# Refining a minibinder against shikimate kinase

The target is a shikimate kinase from Alphaproteobacteria, an enzyme in the pathway that makes aromatic amino acids. The site is a mostly helical surface where exposed hydrophobic side chains lie beside lysines and asparagines.

Target sequence: MNEINLNKELKAKKLFLVGFMATGKTTIGKRISSKLDLPFFDSDREIEFFSNISINDFFEAHGEDKFREIEKKVIFNKIKNNNMNGFVMSLGGGAYLNKSIRQLIDSVGISIWLNGSIDIIYNRIIKSRNERPLTKKFNSKEKLKKLLNERTLYYKKASVKVNIIKASKERMTEIILRKINNHINKKK

Starting 68-residue minibinder: MSPRPRAVVDAFRRYNRRYPPDAPADLVPLDWDDPALAEELRRLADDDELGVAAQLALIRLEYQRRRR

Co-folded model of the target and the binder:
């Protein structure tokens, strides 16, 4: 499959990146959208932009139930307002757990699960937090693994699975685009 | 239902259609200190196109009030 055929066919598609935190959904999503010349959306950024509140502060101030309510509305509204267009959307780590969101995404587009190992995810979280302490690192990793395992039961329902490997973002983007293209060609 | 304020509608439509969505929030040309803004946003909160943005903006106003 050459790049010309890939770009033409994918320009009409709605591509949804799902998966756990620190798997690179936003960075990879921006690269995919740039390569396909498609709009890029990120549900967490939409919430942060219009509310001017970080996701963490939103949870603390308003609770998880309120966040999940608005998260669903943001995703549904963005899809509705772009119903005739292709785009790339990165979903927050908890969004794909919602059955209504999964059903809509599967009906209008292609979900792509960026599957990261606990080691990759944890190392990225620690690097971003500016490192140490070892005791918190150990306890946080066990809690992260439990949460990852619980959420994987839902992520595995995605249309396309991509295992994150040690590679450049460019190489990962190429792998992901190839897997999406293969998925499209297998559906008649 | 009252006519929607044009300035609020125009601002939200600009941000809803942005690609990429990297602009700072302070580029939204709304008077966040205007006490009438909350009422205008409540009227927009059920709008099919702009309601979600209006609901998020109301959350912003509530959050700012709590921090005082």
């Amino acid at each position: 499959m050459n790049e010309i055929n890939l770009n033409k066919e994918l320009k009409a598609k709605k591509l949804f990146l799902v998966g756990f935190m620190a798997t690179g959904k936003t960075t990879i999503g921006k690269r995919i959208s740039s390569k396909l010349d498609l709009p890029f959306f990120d549900s967490d950024r939409e919430i942060e932009f219009f509310s001017n509140i970080s996701i963490n502060d939103f949870f603390e101030a308003h609770g998880e139930d309120k966040f999940r309510e608005i998260e669903k509305k943001v995703i549904f509204n963005k899809i509705k307002n772009n119903n005739m267009n292709g785009f790339v959307m990165s979903l927050g780590g908890g969004a794909y757990l919602n059955k209504s969101i999964r059903q809509l995404i599967d009906s209008v587009g292609i979900s792509i699960w960026l599957n990261g190992s606990i080691d990759i995810i944890y190392n990225r979280i620690i690097k971003s937090r500016n490192e140490r302490p070892l005791t918190k690192k150990f306890n946080s990793k066990e809690k992260l693994k439990k949460l990852l395992n619980e959420r994987t039961l839902y992520y595995k329902k995605a249309s396309v699975k991509v295992n994150i490997i040690k590679a450049s973002k460019e190489r990962m983007t190429e792998i992901i685009l190839r897997k999406i293209n293969n998925h499209i060609n297998k559906k008649k | 239902m009252s006519p929607r304020p044009r300035a609020v509608v125009d601002a939200f439509r600009r941000y809803n259609r942005r690609y990429p969505p990297d602009a700072p929030a302070d580029l939204v040309p709304l008077d966040w200190d205007d006490p009438a803004l909350a009422e205008e946003l409540r009227r927009l909160a059920d709008d099919d196109e702009l309601g979600v943005a209006a609901q998020l903006a109301l959350i912003r106003l509530e959050y700012q009030r709590r921090r005082r």

All structures and binding effects described here come from computation, not from measurement.

At the start, the binder's third helix lays V52, A53, L56, I59, R60 and Y63 against the target, while binder Y15, at the end of the first helix, rests on target F49 and F50. A long loop follows Y15. Each mutant is compared with the parent sequence, meaning the best design so far.

## The long loop and its surroundings

The first mutant changes P to G at position 24. Of the two sequences, the parent is the better predicted binder. Binder P24 only grazes target F49, and the mutant has no reliably modelled binding mode. Glycine may make this loop too flexible, but the contacts alone offer little explanation.

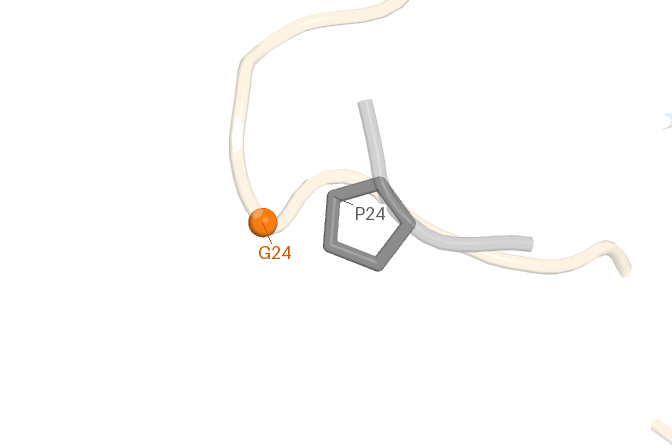
P to G at position 24, overlaid on the earlier design's pose with the old side chain gray and the new one orange; target residues, blue in these close-ups, are too distant to appear. Dashes in these pictures mark polar contacts in a single prediction; the text counts only contacts that most of the models share.

Next come D to Q at position 22 and E to P at position 49, and the computed outcome is negative for binding. Both sit in binder loops: D22 brushes target K30 and R45, and E49 brushes target N77 and N81. The mutant cannot be placed with confidence. Lost negative charge or a constrained backbone could be responsible.

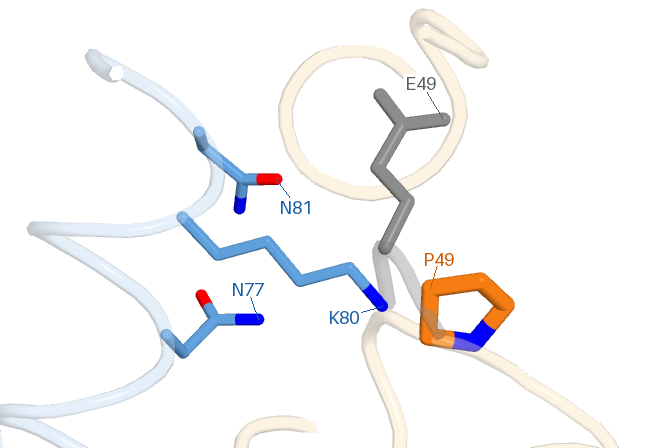
E to P at binder position 49, with target N77, K80 and N81.

Combining A to H at position 23 with Y to W at position 63 brings a loss of predicted affinity. In the parent, loop residue A23 hardly reaches target F49, while Y63 lies against target I53 and A61. Both replacements are bulkier and may fit poorly, but the mutant's pose is too uncertain to tell.

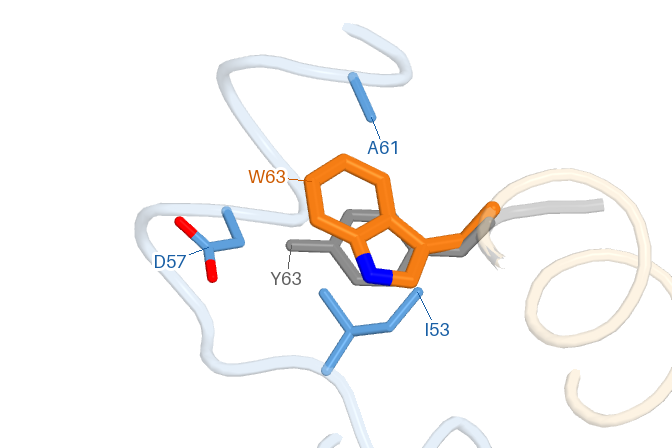
Y to W at binder position 63, with target I53, D57 and A61.

Introducing Y to K at position 15 and P to K at position 21 loosens modelled binding, and no dependable pose emerges. Lysine is plausibly a poor substitute for the ring of Y15 against target F49 and F50. However, replacing P21, which skims target F40, also frees the loop, so neither mutation can be singled out.

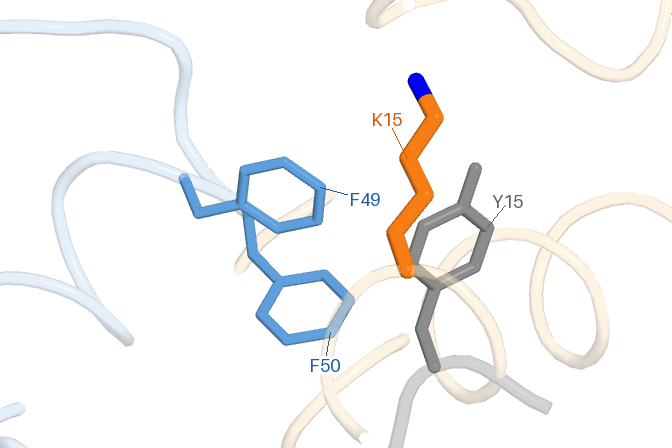
Y to K at binder position 15, with target F49 and F50.

The mutant with F to M at position 12 and Y to P at position 19 is expected to bind far more strongly. In the first helix, F12 has no lasting contact, whereas M12 reaches target F50. In the loop, Y19 lies on target L38 and P39 and hydrogen-bonds to the L38 backbone; P19 instead sits against target F41.

Binder P21 also gains a backbone hydrogen bond to target K30, and binder L27 meets target F50. This suggests that the loop settles differently around the target's aromatic rings, though the credit belongs to the pair. Both mutations enter the parent sequence.

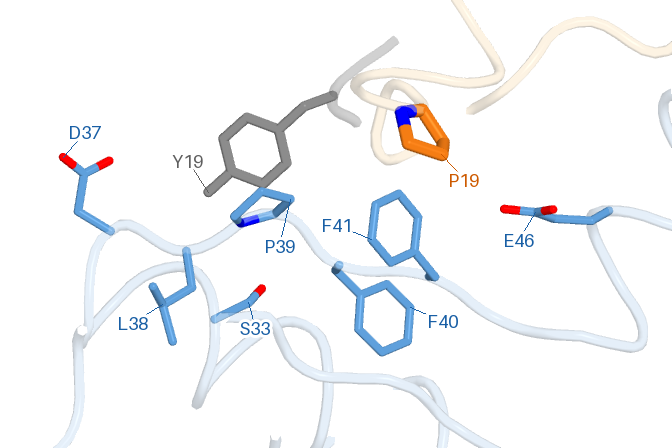
Y to P at binder position 19, with nearby target residues including L38, P39, F40 and F41.

P to G at position 24 now returns alongside L to M at position 27, and the pair strengthens predicted binding. P24, which by now rests on target F49, gives way to a glycine that just brushes target R45. M27 covers target F49 and F50, as leucine did. Binder Y15 gains a backbone hydrogen bond to target K78, and binder N16 trades a hydrogen bond to K78 for bonds to target N77 and N81. The M12 contact with F50 and the P21 bond to K30 disappear.

Both mutations are kept. Since the same glycine was unfavorable alone in the starting design, its effect may depend on its neighbors, or methionine may outweigh its cost.

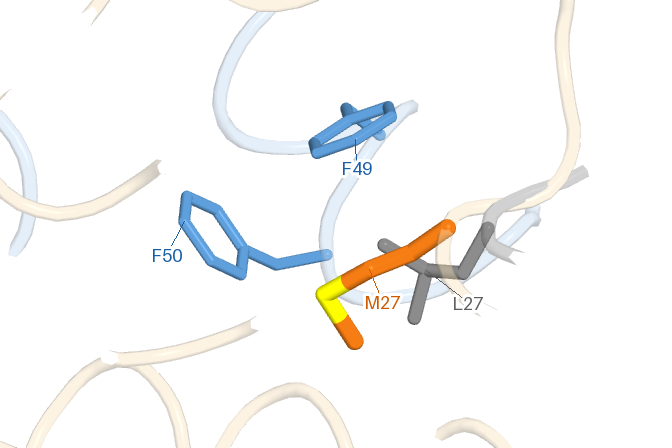
L to M at binder position 27, with target F49 and F50.

## The third helix and the loop beside target R45

Against a mutant with G to L at position 24 and L to A at position 56, the parent sequence is by far the better predicted binder. Binder L56, in the third helix, nestles among target I47, F50, S51 and I70, and alanine probably leaves that space unfilled. Leucine at 24, near target R45, could also disturb the loop. The mutant has no trustworthy pose to separate these effects.

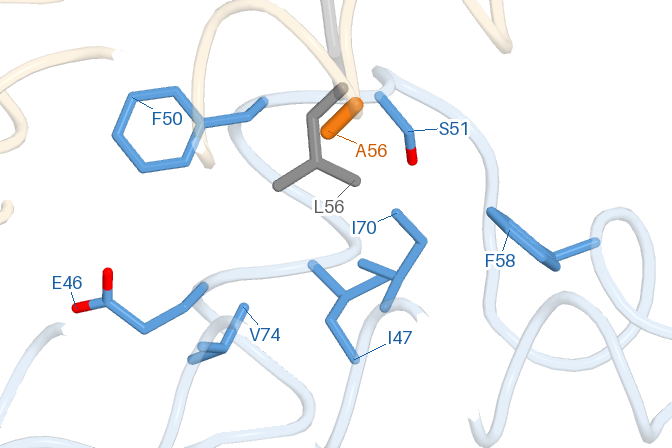
L to A at binder position 56, with target residues including I47, F50, S51 and I70.

For P to S at position 21 with E to T at position 49, the computed result is strongly negative. Binder P21 lies on target F49 and makes a backbone hydrogen bond to target R45, but serine holds no steady contact. T49 remains as marginal as glutamate near target N77 and N81. Although binder I59 gains target I70, Y15 loses target F49 and P19 loses target P39 and F40. The pattern suggests that proline supports the loop, although it is not tested alone.

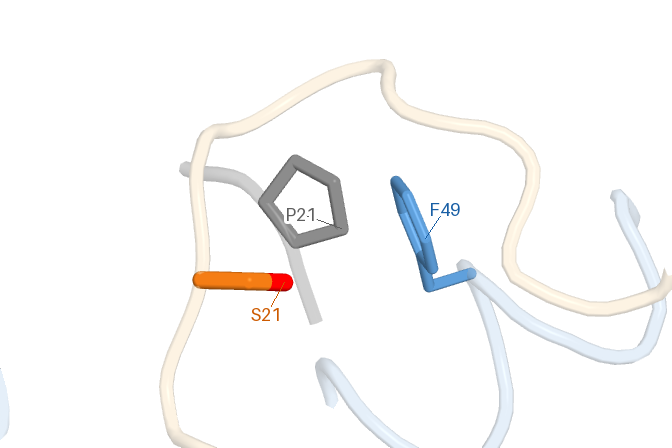
P to S at binder position 21, with target F49.

Changing only L to F at position 56 gives a large drop in predicted affinity, with no convincing pose. Phenylalanine is hydrophobic too, but its broad, rigid ring probably cannot fit where leucine meets target I47, F50, S51 and I70. Together with the alanine mutant, this suggests that shape matters here as much as hydrophobicity.

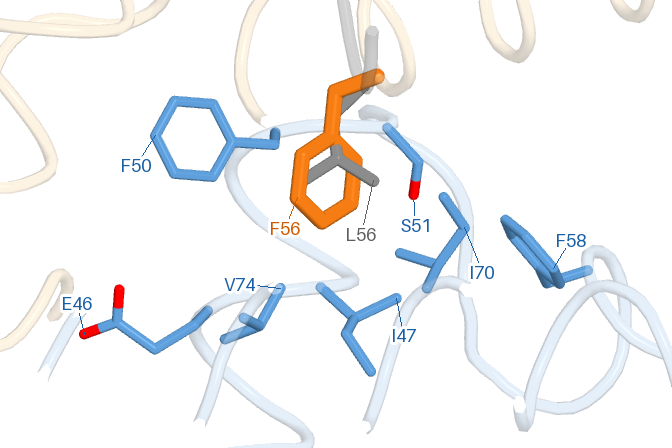
L to F at binder position 56, with target residues including I47, F50, S51 and I70.

D to E at position 22 roughly preserves modelled binding. Aspartate only grazes target R45, while glutamate forms a hydrogen bond to it through the backbone. The charge is unchanged and the longer side chain has no evident role. The parent keeps D22.

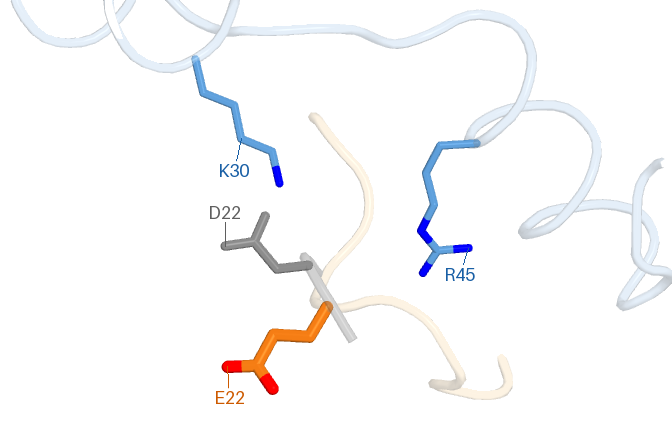
D to E at binder position 22, with target K30 and R45.

## Polar contacts and the periphery

The mutant with N to Q at position 16 is predicted to bind more strongly. At the start of the loop, N16 hydrogen-bonds to target N77 and N81 and has a backbone bond with target K78. Q16 retains the K78 and N81 bonds, gives up N77 and adds a backbone bond with target N82, while binder P19 loses target P39 and F40. The longer amide may suit this polar helix better. Q16 joins the parent sequence.

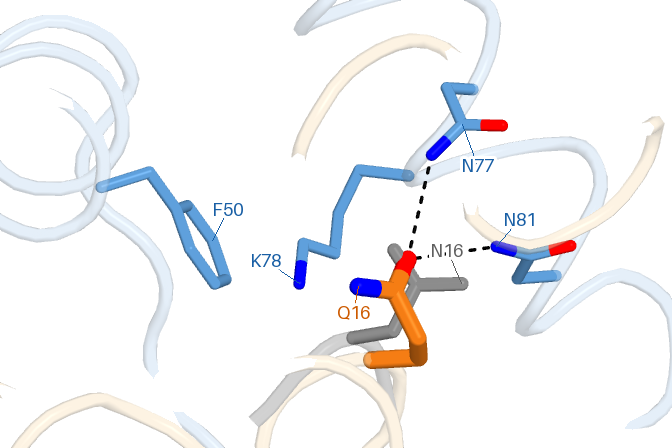
N to Q at binder position 16, with target F50, N77, K78 and N81.

Q to E at position 55 leaves predicted binding about where it was. In the third helix, Q55 hydrogen-bonds to target K73. Glutamate forms salt bridges with target K66 and K73 and touches target I70, but also approaches the negative target E69. Repulsion and the cost of shedding water may cancel the attraction. Q55 stays.

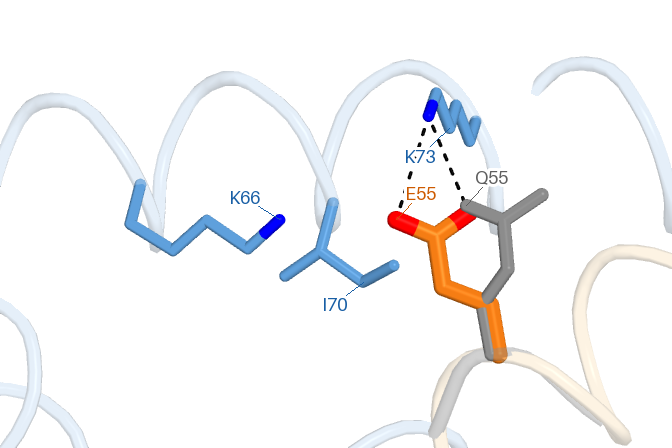
Q to E at binder position 55, with target K66, I70 and K73.

Between the parent sequence and a mutant with P to A at position 3, neither is clearly the better predicted binder. Neither residue makes a steady target contact from this early position in the first helix, and the mutation is not kept.

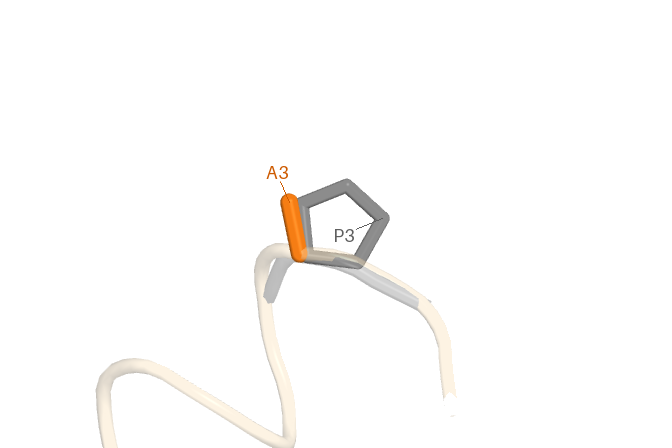
P to A at binder position 3, with no target residue near enough to draw.

With R to A at position 18 and Q to E at position 55, the computed effect on binding is sharply negative. E55 makes the same contacts as when it was neutral alone, which implicates the loss of R18, by itself or in this combination. That loop arginine only skims target F41, and alanine has no steady contact.

Nearby, binder Y15 loses its backbone bond to target K78, and Q16 loses its bonds to target N81 and N82. New contacts of M12 and Q16 with target F50, and a Q16 hydrogen bond to K78, do not compensate. R18 may therefore help shape the loop.

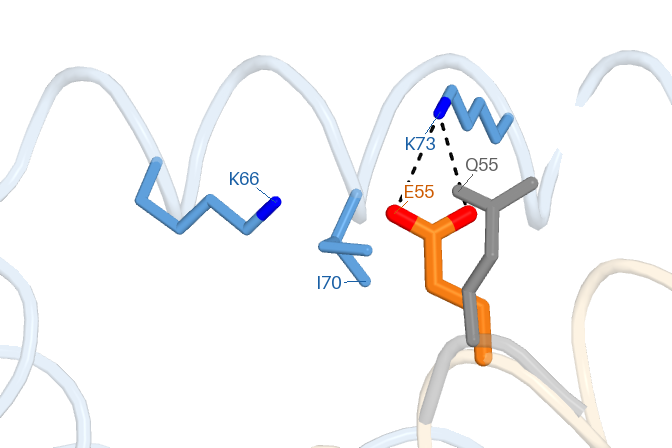
Q to E at binder position 55 in the double mutant, with target K66, I70 and K73.

M to P at position 1 with A to L at position 57 lowers predicted affinity. Position 1 has no steady contact either way, and L57, in the third helix, reaches target F50 only as faintly as alanine. Binder D22 swaps its backbone bond to target R45 for a salt bridge with target K30, and L56 loses target S51. The added bulk may nudge the helix, but the cause is unresolved.

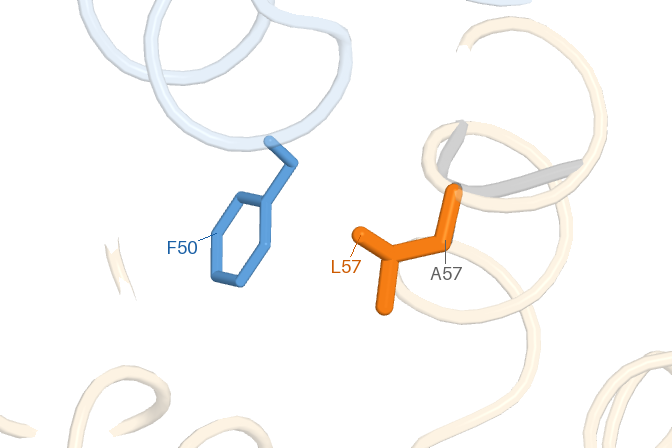
A to L at binder position 57, with target F50.

## What this target wants from a binder

The best design carries M12, Q16, P19, G24 and M27. It is predicted to bind far better than the starting design, with a confidently modelled interface.

Final sequence: MSPRPRAVVDAMRRYQRRPPPDAGADMVPLDWDDPALAEELRRLADDDELGVAAQLALIRLEYQRRRR

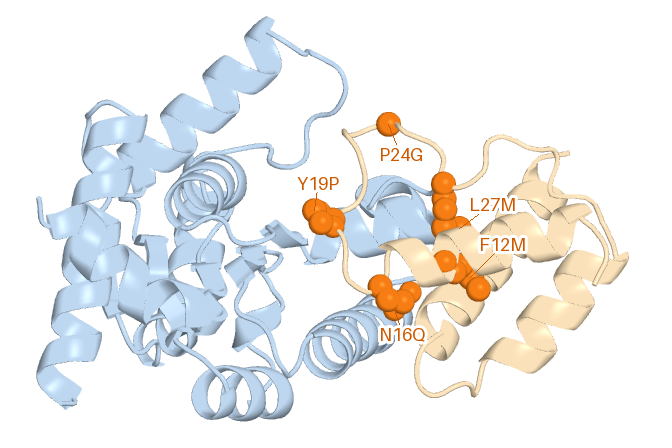
The final complex, with the target pale blue, the binder pale orange and the side chains that differ from the start as orange spheres.

The predictions favor hydrophobic cover for target F49 and F50, supplied by binder Y15, P21, M27 and A53, with leucine at 56 fitting between target I47, F50, S51 and I70. Binder V52, I59, R60 and Y63 extend the contact along the third helix. In the loop, they favor prolines at 19 to 21 against target F41, R45, E46 and F49, arginine at 18, and glutamine at 16 beside target K78, N81 and N82.

They argue against an aromatic ring at 56, and, less directly because the mutations came in pairs, against shrinking L56, placing lysine at 15, or replacing R18 or P21. Extra salt bridges at 55 bring no predicted gain, while loop residues with little direct contact can still matter.